# Reading a minibinder interface, edit by edit

The target is a bacterial protein containing a putative restriction endonuclease domain; the sequence shown may be just one domain of it.

Target: MSPSFYHSAIMAVVASVINNLRRFRAFTELTIVIGDKDYTPDISVYPWKKVDYYSGDIIKMKELPLLAIEILSPTQGAQELFDKAKIYLQAGIQSVWIVQPLAHTISVLNHQETKHYHEGMIQDITGITLNIATIFDEDEDDDSASNI

The starting design is a helical minibinder of 93 residues: NKRRRLREIVRRALEFLIRKGNYDIDFDFLLHYLERYLWRILREIADDDDDYEDRLDEQLDILKDFFRDEFGIDDDDYDDFVDYLKDLIRRLQ

Co-folded model of the target and the binder:
Amino acid sequence: MSPSFYHSAIMAVVASVINNLRRFRAFTELTIVIGDKDYTPDISVYPWKKVDYYSGDIIKMKELPLLAIEILSPTQGAQELFDKAKIYLQAGIQSVWIVQPLAHTISVLNHQETKHYHEGMIQDITGITLNIATIFDEDEDDDSASNI
Amino acid sequence: NKRRRLREIVRRALEFLIRKGNYDIDFDFLLHYLERYLWRILREIADDDDDYEDRLDEQLDILKDFFRDEFGIDDDDYDDFVDYLKDLIRRLQ
């Protein structure tokens, strides 16, 4: 139902905001290895590091990110992503964010708790901070739908 | 406007749910979540009234596991909540 347009827009903004924090580096669509399975979180966030173009490319990253971010697509139920988040946390990833584009929400999961945000500042246990208002464009009241 | 009325309908339905099961839930989050979720979904449902109830049921059923697993809402209470919410939404149309 939701087009990949929403998913793509949110991925770009979130990665940009995190990269601007200087202490962290966000990668989009990076394949990571957990046990004998491959996963590709929408966004994987690591401690800041310079990308070294002289050491050979990495196709499957063995090092786990600090934070994995999943953005709900139209073909998924929300609980599917919450179940995947438990796999990430059990593997040793410190925090998982689940972004729901239609609801304009971000759920933040770690081993201590789950917090759900619809506004305000996320101050994650990793030290990553994000104002949720910077992610979603404001809704328009759709009075034209009423009038047509 | 219709969105403000939808928010009030969601508020009433969540209050019903909380009283029914004596839940201690994040009311502000769920109100925001359902208002935005439903507003976008209701705009996508065709004006074909014959499918309206079934389409809305499908969308709300997707959320059942989320409410149970993340907020501790009993399935039977969720079903009653959905019935009440649908009745209120029907009056919005």
């Amino acid at each position: 139902m939701s087009p990949s347009f929403y998913h793509s827009a949110i991925m770009a903004v979130v990665a940009s905001v995190i990269n601007n924090l200087r202490r962290f580096r966000a990668f989009t669509e990076l394949t990571i290895v957990i046990g004998d399975k491959d996963y590709t979180p929408d966004i994987s966030v690591y401690p800041w590091k310079k990308v070294d173009y002289y050491s050979g490319d990495i196709i499957k990253m063995k090092e786990l990110p600090l934070l994995a971010i999943e953005i709900l697509s139209p073909t998924q139920g929300a609980q599917e992503l919450f179940d995947k988040a438990k796999i990430y946390l059990q593997a040793g990833i410190q925090s998982v964010w689940i972004v729901q584009p239609l609801a304009h929400t971000i759920s933040v999961l770690n081993h201590q708790e789950t917090k759900h945000y619809h506004e305000g500042m996320i101050q994650d246990i990793t030290g990553i901070t994000l104002n949720i208002a910077t992610i979603f464009d404001e809704d328009e009241d759709d009075d034209s739908a009423s009038n047509i | 406007n219709k969105r403000r009325r939808l928010r009030e309908i969601v508020r009433r339905a969540l209050e019903f749910l909380i009283r029914k099961g004596n839940y201690d839930i994040d009311f502000d989050f769920l109100l925001h979540y359902l208002e935005r979720y439903l507003w976008r979904i209701l705009r996508e449902i065709a004006d074909d009234d014959d499918d309206y109830e079934d389409r809305l049921d499908e969308q709300l059923d997707i959320l059942k596991d989320f409410f149970r697993d993340e907020f501790g809402i009993d399935d039977d209470d969720y079903d009653d909540f959905v019935d009440y919410l649908k009745d209120l939404i029907r009056r919005l149309q």

The site on the target spans strand residues Q100, H104, T105, H116 and Y117, loop residue H118, a short helical turn at P101–A103, and the P74–G77 loop leading into a helix bearing Q79 and F82. The binder faces it mainly with helices 2 and 3.

All structures and binding outcomes here are computer predictions, not measurements. Each design edits the incumbent, the best binder so far, and is compared with it. Edited residues always belong to the binder.

## 1. R36N/R40N

The R36N/R40N variant is predicted to be a far stronger binder than the starting design. Both helix 2 arginines formed salt bridges with target D139 and hydrogen bonds with H104. These disappear, as does binder R3's bridge to D139. N36 instead hydrogen-bonds to the target backbone at A103, while N40 keeps the backbone bond to L102. Short amides plausibly suit this turn better than long, flexible cations. Both edits carry forward.

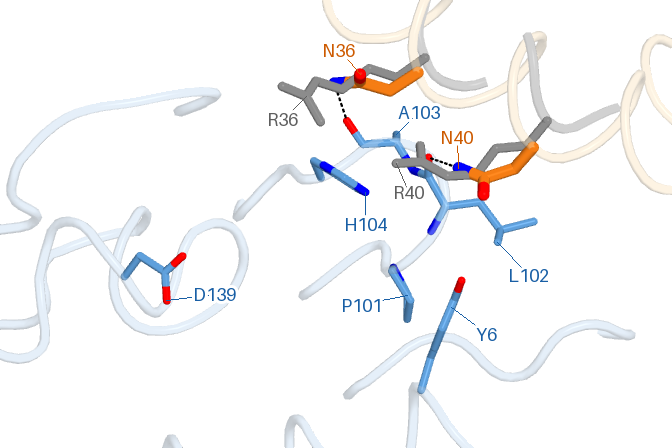
R36N/R40N near target L102, A103, H104 and D139, with old side chains gray, new ones orange and target residues blue. The close-ups each come from a single predicted structure, whose polar contacts are dashed; the description keeps to bonds found in a majority of the models.

## 2. F29L/N36M

Versus the incumbent, F29L/N36M is expected to bind far worse, and it has no reliable pose. In helix 2, F29 lay against target T105, H116, Y117 and H118. Leucine lacks its flat ring, and methionine cannot reproduce N36's side-chain hydrogen bond to A103. Either loss could be responsible.

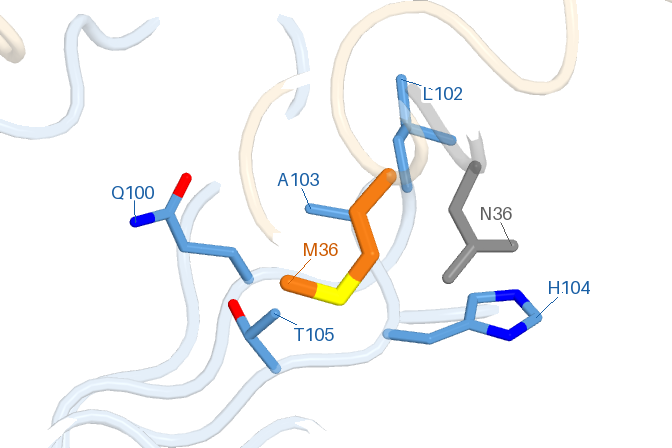
N36M, laid onto the earlier pose, near target L102, A103 and H104.

## 3. E70R/F71M

The predicted effect of E70R/F71M on binding is unfavorable. In helix 3, R70 still touches target F82 but loses the glutamate's hydrogen bond to Q79. M71 contacts target H116, as the phenylalanine did. The charge reversal or the missing ring may account for the decline.

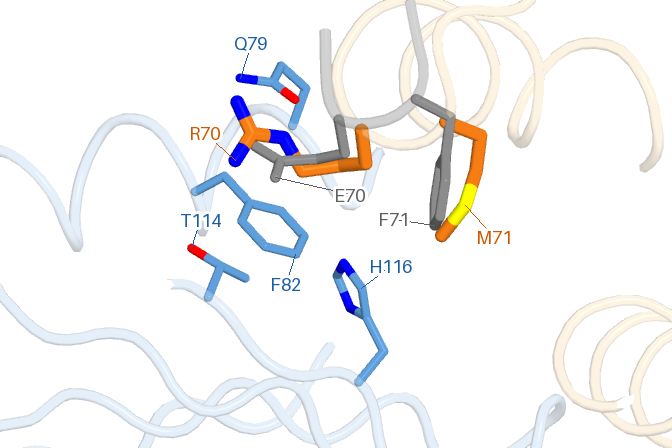
E70R/F71M near target Q79, F82 and H116.

## 4. F29Q/D69E

The modelled affinity of F29Q/D69E appears far lower than the incumbent's, with no dependable placement on the target. D69E merely lengthens an acid that rested on target Q79, whereas F29Q puts a flexible amide on the T105/H116–H118 patch. The lost ring is the likelier cause.

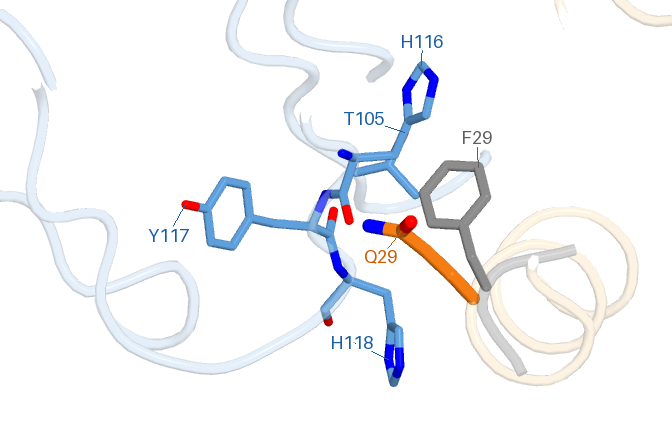
F29Q, laid onto the earlier pose, near target T105, H116, Y117 and H118.

## 5. F29L/I41E

In short, the prediction for F29L/I41E is far worse. The binding geometry is uncertain. Leucine again replaces the ring at 29, while I41, which only grazed target L102, becomes charged and might disturb helix 2. The recurrence points toward F29 without isolating it.

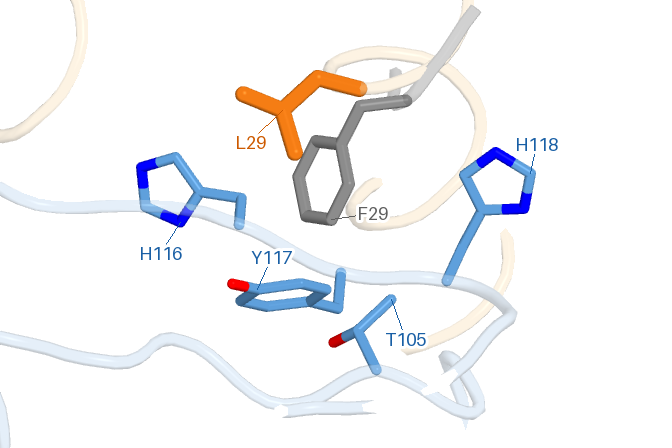
F29L, laid onto the earlier pose, near target T105, H116, Y117 and H118.

## 6. Y33W/F71Q

Y33W/F71Q is computed to be a far weaker binder than the incumbent, and its pose is unresolved. Y33, in helix 2, hydrogen-bonded to target Q100 and nestled against A103 and T105. Tryptophan is bulkier and lacks the hydroxyl, while Q71 removes the ring beside target H116. Both changes could hurt.

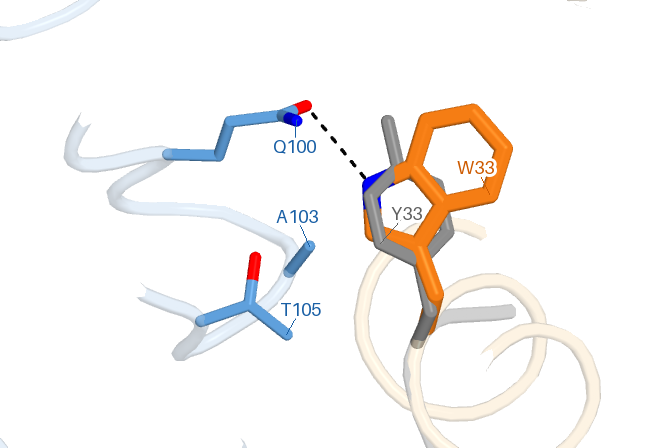
Y33W near target Q100, A103 and T105.

## 7. D28N/D65Q

Against the incumbent, D28N/D65Q is predicted to bind worse. D28, in helix 2, hydrogen-bonded to target H118, which N28 only brushes. Q65, in helix 3, retains the contact with target Q79. Removing a negative charge near target E119 evidently does not make up for what is lost.

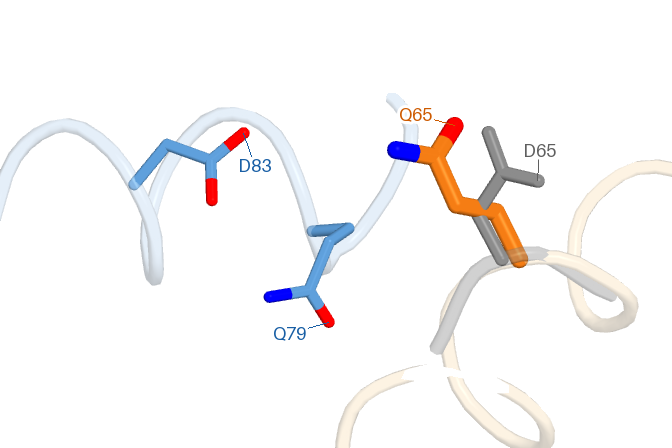
D65Q near target Q79 and D83.

## 8. D28E/I62M

D28E/I62M has essentially no predicted effect on binding. E28 keeps the charge but loses the hydrogen bond to target H118, so that bond is apparently not indispensable. M62, in helix 3, skims more of the target's P74–G77 loop than isoleucine did, without settling on it. The edits might offset each other, and neither is kept.

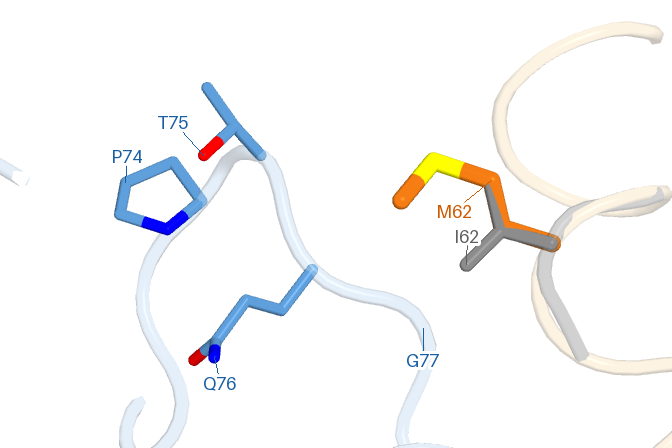
I62M near target P74, T75, Q76 and G77.

## 9. H32N/N36Y

The expected affinity of H32N/N36Y is far below the incumbent's, and no convincing pose emerges. H32, in helix 2, leaned on target H118; asparagine offers less surface. Tyrosine at 36 may crowd the spot where a small amide reached the target's A103 backbone.

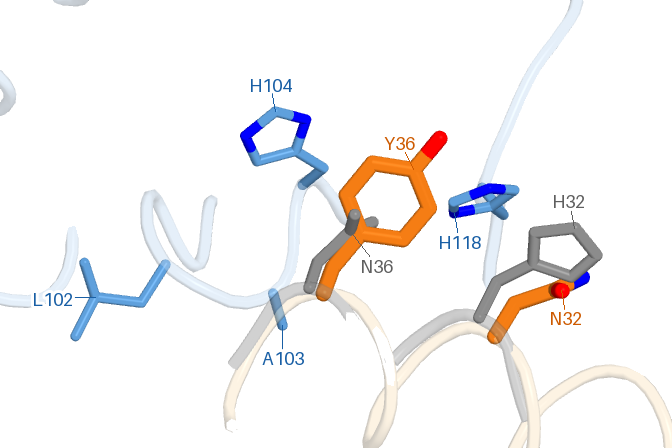
H32N/N36Y near target A103, H104 and H118.

## 10. D28S/H32Y

In a word, D28S/H32Y is predicted to be worse. Y32 keeps contact with target H118 and also reaches H104, but S28 loses both the charge and the hydrogen bond to H118. Touching more of the target does not guarantee a better prediction.

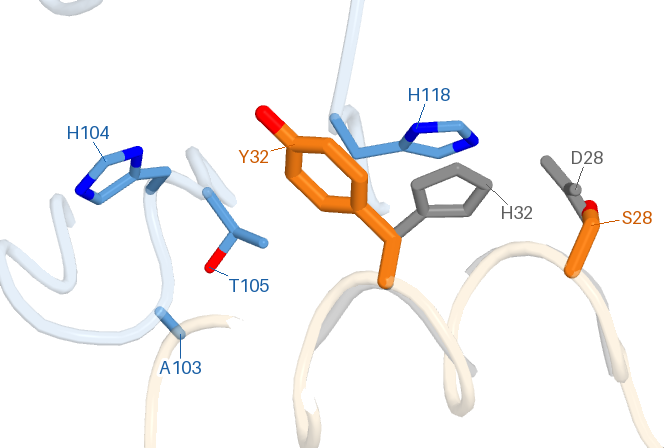
D28S/H32Y near target H104 and H118.

## 11. D69Y/E70N

The D69Y/E70N variant is about equal to the incumbent in modelled binding. Y69 largely withdraws from target Q79. N70 gives up the hydrogen bond to Q79 but touches both F82 and H116. This end of helix 3 seems to tolerate losing these acids. The incumbent stands.

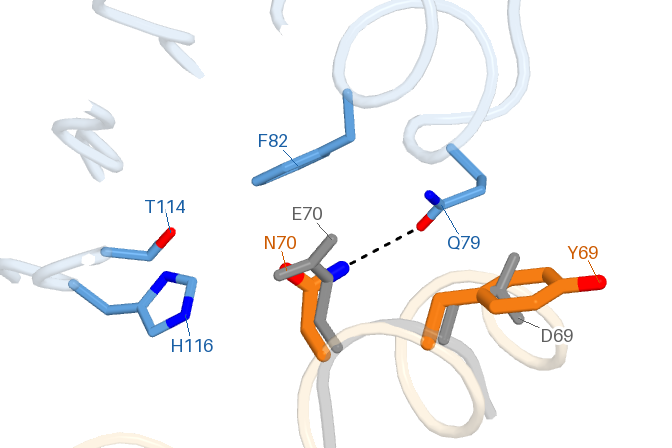
D69Y/E70N near target Q79, F82 and H116.

## 12. D28A/Y52L

Relative to the incumbent, D28A/Y52L is computed to bind worse. A28 cannot make the side-chain hydrogen bond to target H118, and position 52, in helix 3, has no stable target contact either way. Binder H32 gains a bond to target H104's backbone and E70 reaches H116, but Y37 leaves L102. Every neutral replacement of D28 has accompanied a decline, suggesting that its charge matters.

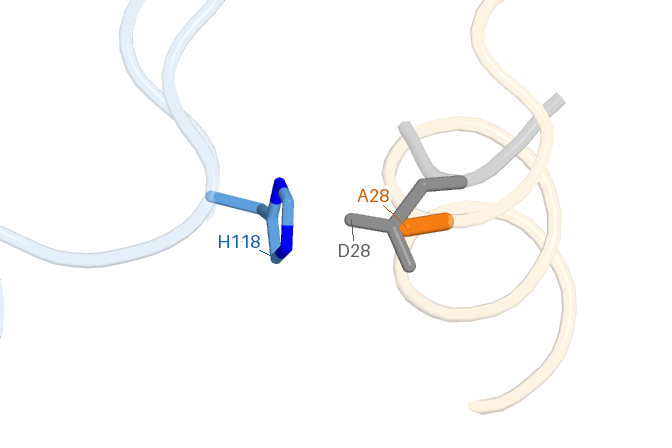
D28A near target H118.

## 13. E15D/E44M

The computed effect of E15D/E44M is favorable. Position 15, in helix 1, makes no lasting target contact before or after. E44, in helix 2, made none either, but M44 rests on target L102. Binder Y37 also gains contact with A103, and E70 with H116. Covering a leucine with a nonpolar side chain is the likely benefit, though E15D may contribute. Both edits join the incumbent.

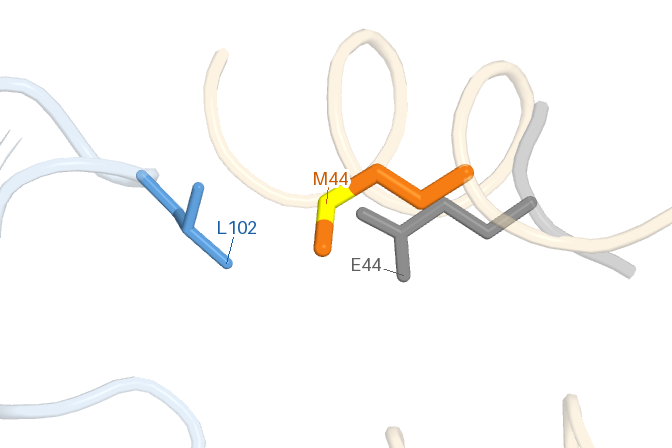
E44M near target L102.

## 14. I62L/L63I

The predicted affinity of I62L/L63I is higher than the incumbent's. L62 sits against target T75, Q76 and G77, where isoleucine made only glancing contact. Position 63 has no persistent target contact, and binder E70 gains a hydrogen bond to target H116. Leucine branches farther from the backbone, which may fit this loop better, although I63 could help by adjusting helix 3. Both edits carry forward.

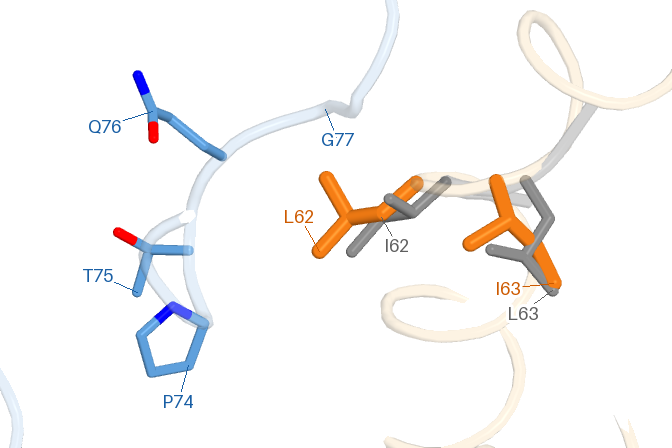
I62L/L63I near target P74, T75, Q76 and G77.

## 15. F29Y/D50A

Summed up, the forecast for F29Y/D50A is far worse. The variant cannot be placed reliably. D50, in a binder loop, had no regular target contact, so suspicion falls on the hydroxyl added at 29. The T105/H116–H118 patch may lack room for it, though D50A could affect the fold.

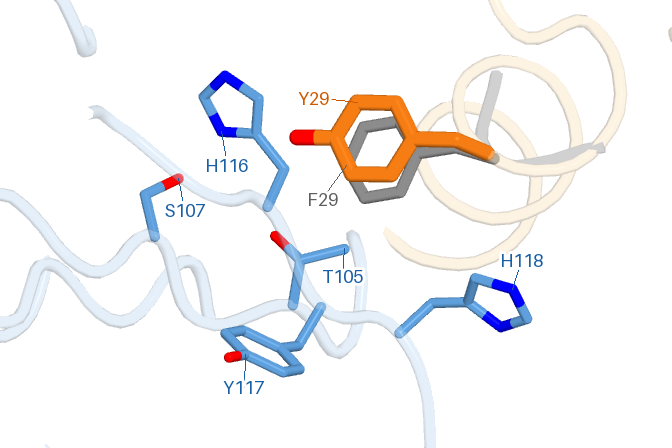
F29Y, laid onto the earlier pose, near target T105, S107 and H116–H118.

## 16. F29P/H32D

F29P/H32D is predicted to be a far weaker binder than the incumbent. The pose changes, and neither position maintains contact with the target. Both rings that met target H118 are gone, and proline may also distort helix 2.

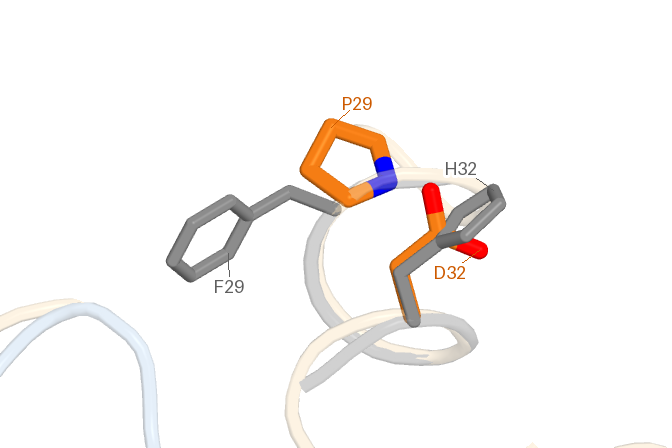
F29P/H32D, with the old binder laid onto the new pose and no target residue near enough to draw.

## What this target wants

Design 14 is the overall best, predicted to bind far better than the start, with a confidently modelled interface. It carries E15D/R36N/R40N/E44M/I62L/L63I.

Final sequence: NKRRRLREIVRRALDFLIRKGNYDIDFDFLLHYLENYLWNILRMIADDDDDYEDRLDEQLDLIKDFFRDEFGIDDDDYDDFVDYLKDLIRRLQ

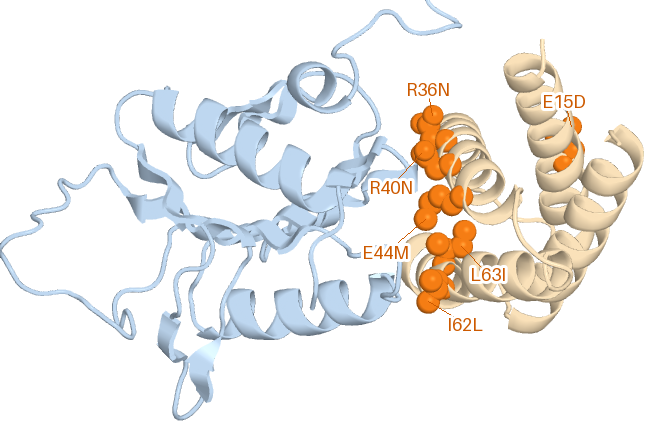
The final complex, with the target pale blue, the binder pale orange and side chains changed from the start as orange spheres.

Since edits always came in pairs, preferences at single positions are inferences. In binder helix 2, the predictions favor phenylalanine at 29 against target T105 and H116–H118, with an acid at 28 and histidine at 32 beside H118. They favor tyrosine at 33 for target Q100, and short amides at 36 and 40 for the A103 and L102 backbone. Y37 and a nonpolar residue such as M44 cover target L102.

In helix 3, they favor leucine at 62 on the target's T75–G77 loop. D65 meets target Q79, F66 and E70 meet F82 and H116, and F71 also rests on H116. Positions 69 and 70 allow some variation.

The predictions argue against replacing F29, even with tyrosine, and against neutralizing 28, enlarging 33 or 36, reversing the charge at 70 or removing the ring at 71. They also favor short amides over the arginine pair at 36 and 40, despite its salt bridges to target D139.